Ranking edits to a minibinder against ribosomal protein bL9

The target was bL9, a protein of the bacterial large ribosomal subunit. Its site combined nonpolar strand residues and nearby loops, one face of a helix, and a separate basic patch.

Target sequence: MIVILKRDVKGSGKAGDIVKVNDGYARNMLIPRGWAIEATKGNVHTLEKVKEKQAEEEAARKAAAESTAEKLRDLEVVIRTKAGEGGRLFGSITSRDIAEALKEQHDISVDKKKIQLPQPIKAMGSFEINVKLYPEVAARLNVKVTD

Starting binder, 73 residues: GPLNPEERQATLDELLVLYLEGRQLRKKAKQIIEDANDDEEDQREDAAELAGIKRKLIAIDARLAELEEMLAQ

This is the structural model for those sequences.
């Protein structure tokens, strides 16, 4: 019997795998426990099409991230703020502030969670911030905090 | 009662579609948890999104159980 695994099954495969197993094993153990779905030609074809579409979408997201990364390397984000004695800010600059400035100044939308800012910026100066746009796609963004 | 061959085929097809949808939602929830940070506003937004996913998964899992029961006859 051909089945689609819903979960990792030792000796049979991982979740999402299409595997051929003994009929008794499928009917008496895997299917009754909800660990597998009986495969049909129709639902195997559907699964393959979904996997193909997902691969295409992932490739498109990666390509878009690579394009954005290239743009980020050539630009600077300027954040104007007030500071006290010694250039220390009264507040701080967060990844949200950087994401908003990117959109306002360069029309680039970046998820603030992808801006790797370990601590808010608390001083004037120039900073180089890592932005992880996609797995294995990152860029360094220049941020200038000034008055 | 027992399903005829056409009803069995349709039930298996719906079961796969719901399984795939549930799998995608669980993957999205895992990503939200892995990307979690210390910002309180982000934590509230993540909690709202996870709650929405949980509601959808409850509905999907309930329908899956119905379909599996129909197939077990």
């Amino acid at each position: 019997m051909i089945v689609i695994l819903k979960r990792d099954v030792k000796g049979s495969g991982k979740a999402g795998d299409i595997v051929k197993v003994n009929d008794g094993y499928a009917r008496n153990m895997l299917i009754p426990r909800g660990w597998a779905i009986e495969a049909t030609k129709g639902n195997v074809h559907t699964l393959e099409k979904v996997k193909e579409k997902q691969a295409e979408e992932e490739a498109a997201r990666k390509a878009a991230a690579e394009s954005t990364a290239e743009k980020l390397r050539d630009l600077e984000v300027v954040i104007r703020t007030k500071a006290g004695e010694g250039g220390r800010l009264f507040g701080s600059i967060t990844s949200r502030d950087i994401a908003e400035a990117l959109k306002e100044q360069h029309d680039i939308s970046v998820d603030k969670k992808k801006i790797q800012l370990p601590q808010p910026i608390k001083a004037m100066g120039s900073f180089e911030i890592n932005v992880k746009l996609y797995p294995e796609v990152a860029a360094r963004l220049n941020v200038k905090v000034t008055d | 009662g027992p399903l005829n061959p056409e009803e069995r085929q349709a039930t298996l097809d719906e079961l796969l579609v719901l399984y795939l949808e549930g799998r995608q939602l669980r993957k999205k929830a895992k990503q939200i948890i892995e990307d979690a940070n210390d910002d309180e506003e982000d934590q509230r937004e993540d909690a709202a999104e996870l709650a929405g996913i949980k509601r959808k998964l409850i509905a999907i899992d309930a329908r899956l159980a119905e379909l599996e029961e129909m197939l077990a006859q």

All structures and effects on binding here were computed, not measured, and may be mistaken. Each round edited the best design so far, called the parent.

Round 1. With Leu16Tyr and Asp42Gln, predicted affinity was far lower than the parent's. Binder Leu16 had nestled among target Ile4, Asn43, Thr46 and Leu47, while Asp42 formed a salt bridge with target Lys112. The variant could not be placed reliably. Crowding by tyrosine or loss of the charge could explain that.

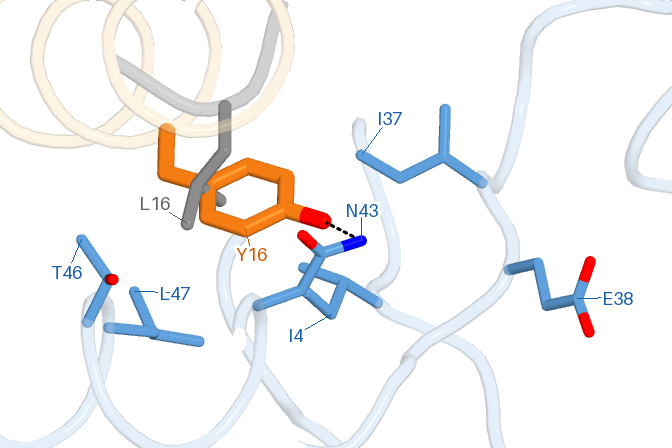
Leu16Tyr, with the old side chain gray, the new one orange, and target residues including Ile4, Asn43, Thr46 and Leu47 blue. Each close-up shows one of several predicted models, with close polar atoms joined by dashes; only those that persist from model to model count as bonds in the text.

Round 2. Tyr19Ala with Glu41Asn brought a large loss in computed affinity. The binder's tyrosine had rested against target Lys6 and Ile37, and its glutamate had paired with target Arg96. No dependable complex emerged, perhaps because packing surface and a charge were removed together.

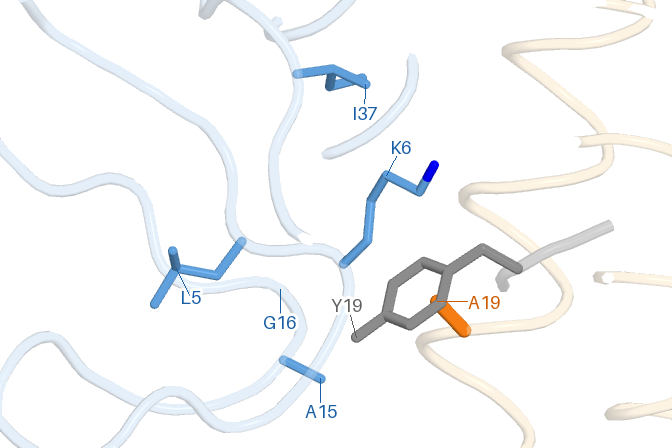
Tyr19Ala beside target Lys6, Ala15 and Ile37.

Round 3. The Glu68Asp variant came out about even with the parent in predicted affinity and was not kept. Binder Glu68 had formed a salt bridge with target Lys6, whereas the shorter aspartate found no lasting partner. That bridge apparently contributed little in this setting.

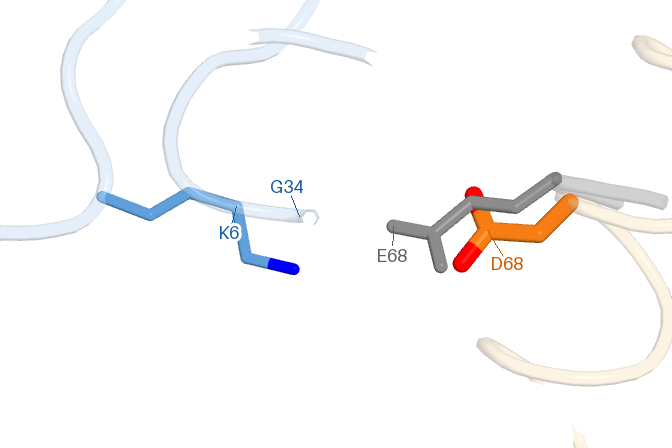
Glu68Asp near target Lys6 and Gly34.

Round 4. For Leu15Ile, modelled binding was down. Leu15, on the binder's first helix, had leaned on target Ile37, and the variant's placement was uncertain. Isoleucine is similarly nonpolar but branches closer to the backbone, so its shape may have fitted these surroundings less well.

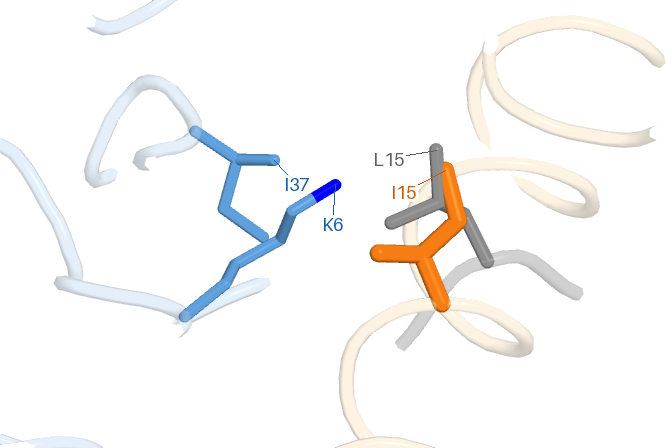
Leu15Ile beside target Lys6 and Ile37.

Round 5. Leu20Trp and Glu41Ala yielded a binder predicted to be much looser. Binder Leu20 had lain against Leu47 and Val50 on the target helix, and Glu41 had paired with target Arg96. Without a trustworthy structure, an oversized indole ring and a missing salt bridge both remained plausible causes.

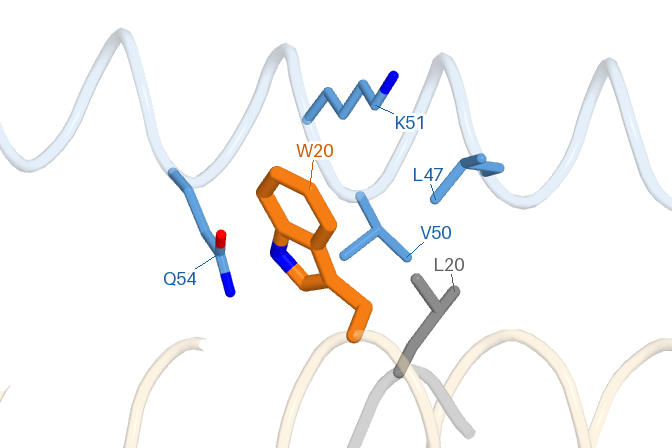
Leu20Trp with target Leu47, Val50, Lys51 and Gln54.

Round 6. After Asp35Trp and Asp46Trp, expected affinity was far lower. The binder's aspartates had formed salt bridges with target Lys114 and Lys113, respectively. The variant had no reliable placement; bulky, neutral rings were probably poor substitutes for acids facing this basic patch.

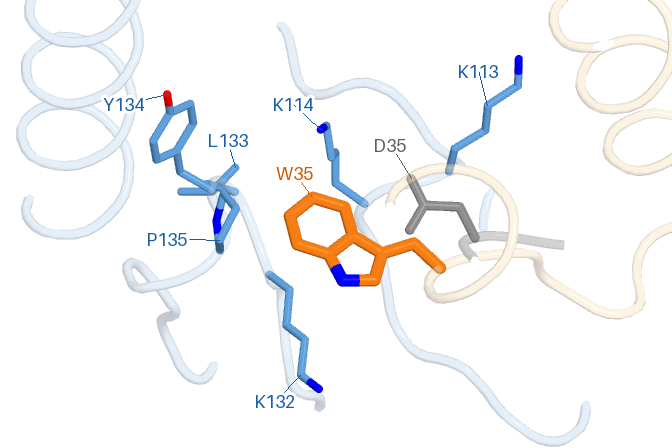
Asp35Trp near target Lys113, Lys114 and Tyr134.

Round 7. For Gln9Leu, predicted affinity fell far below the parent's. Binder Gln9 had touched target Thr40, and the leucine's contacts could not be established. This single edit suggested that a polar side chain mattered here, although the old contact did not explain so large a drop.

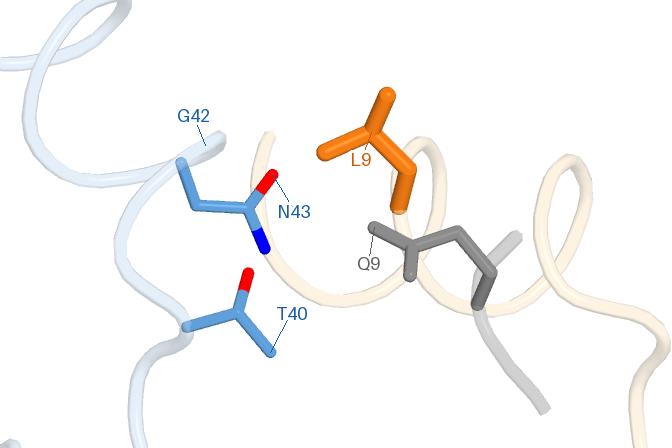
Gln9Leu with target Thr40, Gly42 and Asn43.

Round 8. Leu15Ile with Tyr19Val gave a gain in computed affinity and became the parent. The binder shifted: position 15 moved from target Ile37 to Lys6, and position 19 kept target Lys6 while trading Ile37 for Ala15. Binder Gln9 and Asp13 gained hydrogen bonds to target Asn43 and Thr46, respectively. Binder Arg8 lost its salt bridge to target Glu38, and binder Leu12 left target Glu38 and Thr40. Since Leu15Ile alone had ranked worse, the smaller residue at 19 probably allowed the new fit, though valine was never tried without Ile15.

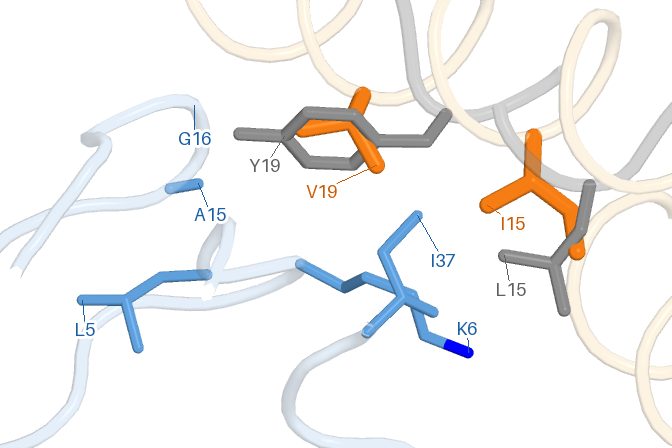
Tyr19Val and Leu15Ile beside target Lys6, Ala15 and Ile37.

Round 9. The variant with Glu41Asp and Glu68Trp came out far behind the new parent in predicted affinity. The binder's glutamates had paired with target Arg96 and Lys6, respectively. No convincing complex remained, so shortening one acid and replacing the other with a large ring could each have been responsible.

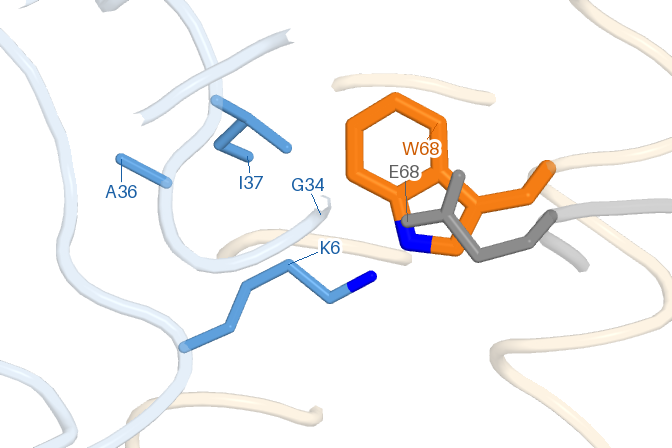
Glu68Trp near target Lys6, Gly34, Ala36 and Ile37.

Round 10. For Val19Leu with Glu68Ile, modelled binding was sharply down. Binder Val19 had fitted against target Lys6 and Ala15, with Glu68 pairing with that same lysine. The new contacts were unresolved. Leucine may have been too long for the shifted fit, and isoleucine could not supply the charge.

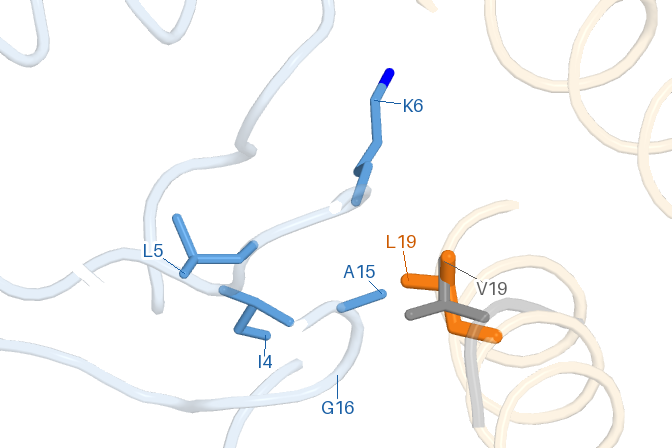
Val19Leu with target Ile4, Lys6 and Ala15.

Round 11. Asp42Asn and Glu69Ala yielded a binder predicted to be tighter, and both were carried forward. Binder position 42 exchanged its salt bridge to target Lys112 for a hydrogen bond and stayed against Lys113. Binder position 69 had no consistent target contact before or after. Removing two acids might have eased repulsion within the acidic second helix, but neither edit could be credited alone.

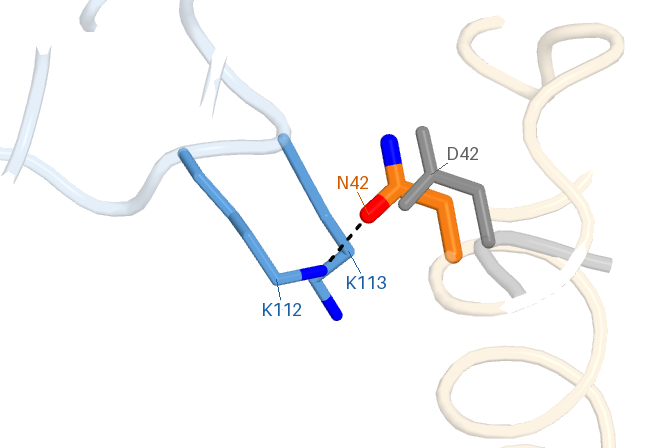
Asp42Asn beside target Lys112 and Lys113.

Round 12. After Val17Met and Glu68Leu, expected affinity was much lower. Binder Val17 had only grazed target Val50, while Glu68 held the salt bridge to target Lys6. The complex became uncertain, possibly through loss of that bridge or the longer methionine intruding at the edge of the interface.

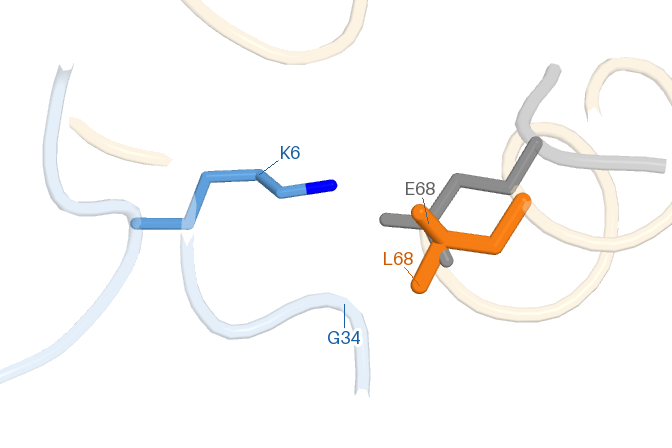
Glu68Leu near target Lys6 and Gly34.

Round 13. With Val19Tyr and Leu20Trp, predicted affinity was far below the parent's. Binder Val19 had met target Lys6 and Ala15. Binder Leu20 had covered target Leu47, Val50 and Lys51, with a backbone hydrogen bond to Gln54. No reliable arrangement emerged, suggesting too little room for the adjacent aromatic rings.

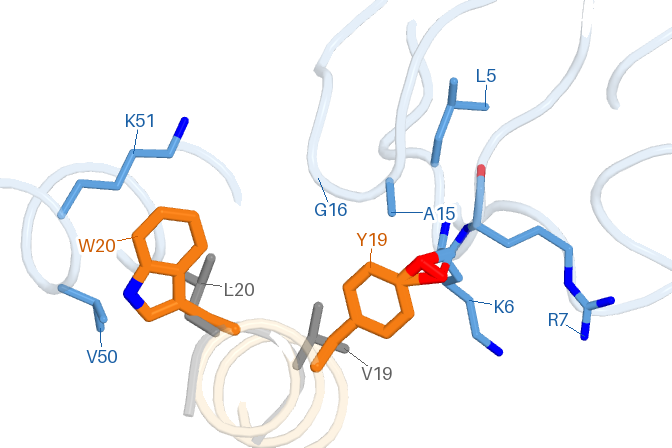
Leu20Trp and Val19Tyr with target Lys6, Ala15, Val50 and Lys51.

Round 14. Leu16Ser with Glu68Thr produced a large loss in computed affinity. Binder Leu16 had sat among target Ile4, Ile37, Asn43 and Thr46, and Glu68 had paired with target Lys6. The variant's position was unclear. Serine probably left nonpolar surface uncovered, while threonine could not replace the salt bridge.

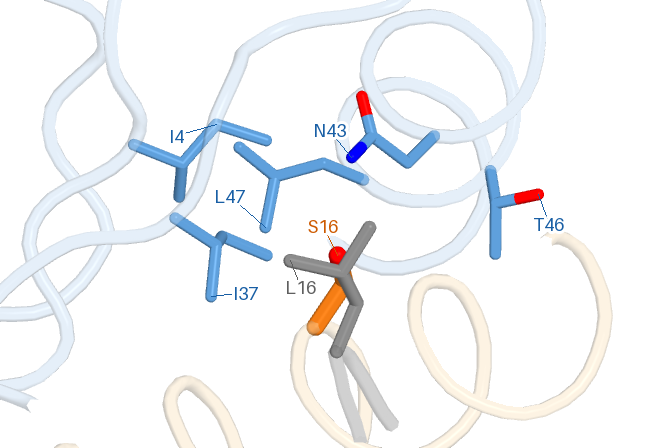
Leu16Ser among target Ile4, Ile37, Asn43 and Thr46.

Round 15. Val19Tyr alone came out far behind the parent in predicted affinity. The valine's fit against target Lys6 and Ala15 gave way to no dependable placement. Tyrosine was therefore enough to cause a drop like that in round 13, presumably because its ring did not suit the shifted arrangement with binder Ile15.

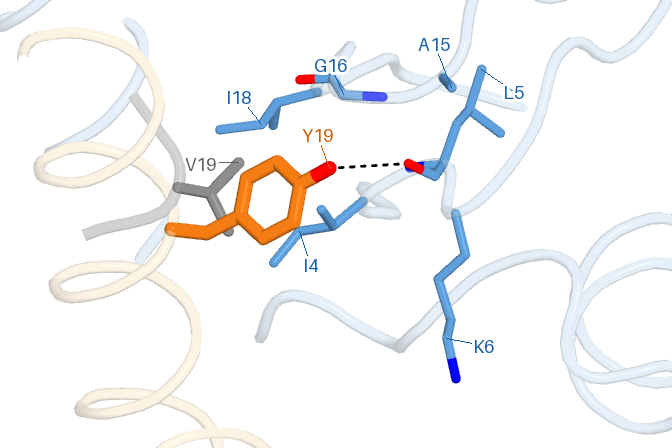
Val19Tyr beside target Lys6, Ala15 and Gly16.

Round 16. For Glu68Asp, modelled binding was up, and the edit was kept. Aspartate preserved the salt bridge to target Lys6, while binder Gln24 lost a hydrogen bond to target Glu58. The same edit had been neutral in round 3, so the intervening shift may have brought the lysine within reach of a shorter acid. The contacts alone did not explain the gain.

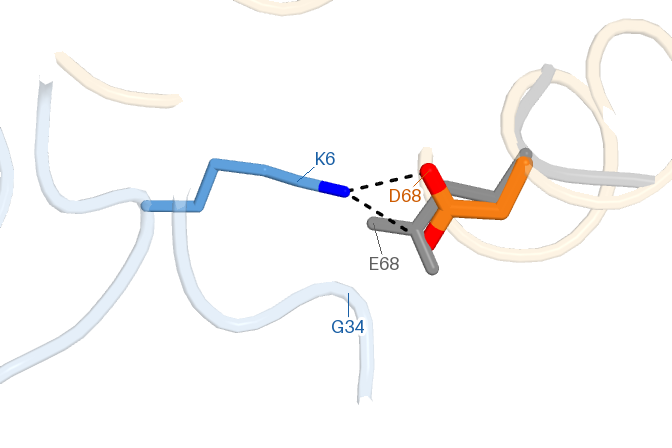
Glu68Asp with target Lys6 and Gly34.

Round 17. Gln24His and Asn42Glu yielded a binder predicted to be looser. Binder Gln24 had rested on target Gln54, whereas histidine only brushed Gln54 and Arg61. Binder position 42 stayed against target Lys113 but lost its hydrogen bond to Lys112. A new salt bridge from binder Glu41 to target Lys112 apparently did not compensate.

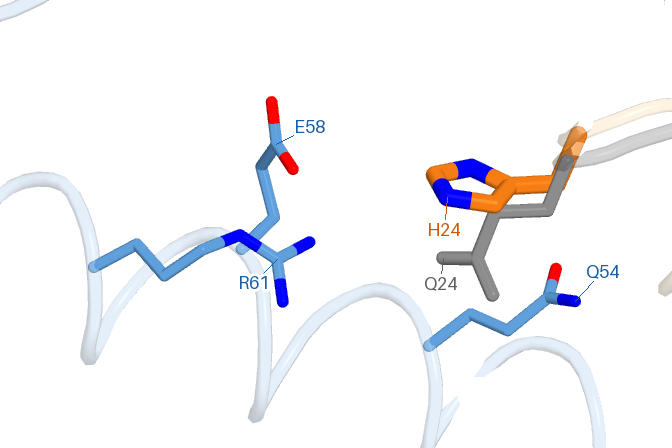
Gln24His near target Gln54, Glu58 and Arg61.

Round 18. After Glu41Thr and Asn42Trp, expected affinity was lower. Both original residues had engaged target Lys112, and the asparagine also touched Lys113, but neither replacement held a stable contact. Binder Glu45 came to lie against target Lys113, while binder Asp46 lost its salt bridge to it. The weaker polar network probably accounted for the decline.

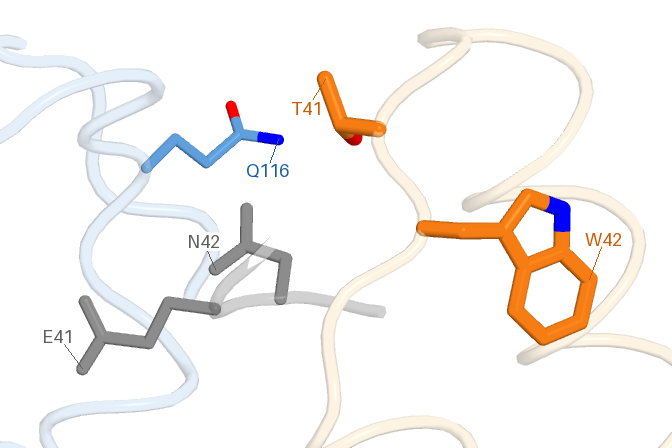
Glu41Thr and Asn42Trp near target Gln116, with the old binder superimposed on the new pose.

The best design came from round 16 and carried Leu15Ile, Tyr19Val, Asp42Asn, Glu68Asp and Glu69Ala. Its predicted binding was far better than the start's, with a confidently modelled interface.

Final sequence: GPLNPEERQATLDEILVLVLEGRQLRKKAKQIIEDANDDEENQREDAAELAGIKRKLIAIDARLAELDAMLAQ

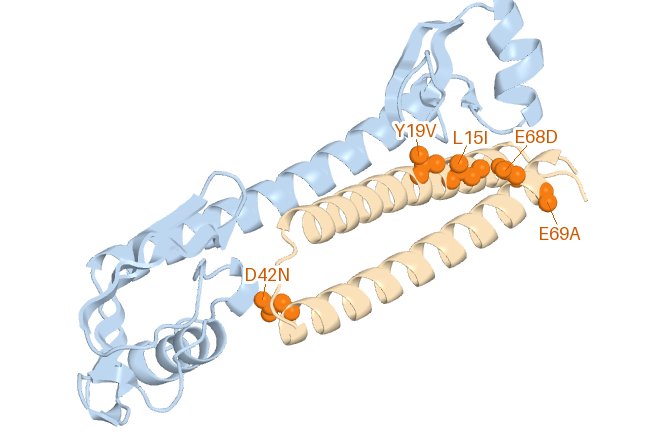
The whole final complex, with the target pale blue, the binder pale orange, and side chains that differ from the start as orange spheres.

Overall, the predictions favored an aliphatic face on the binder's first helix: Leu12 and Leu16 against target Ile37, Leu20 against target Leu47 and Val50, and Ile15 together with a compact Val19 beside target Lys6. Polar residues bordered it, with binder Gln9, Asp13, Arg23 and Gln24 meeting target Asn43, Thr46, Asp17 and Gln54, respectively.

On the second helix, they favored a short acid at 68 for target Lys6, and a hydrogen-bonding Asn42 among the acids at 41, 45, 46 and 49 for target Lys112 and Lys113. They disfavored leucine at binder position 9 and, once the binder had shifted, tyrosine at 19. Aromatics at 16, 20, 42 or 46, serine at 16 and uncharged residues at 68 also looked best avoided, though each was tried only alongside another edit.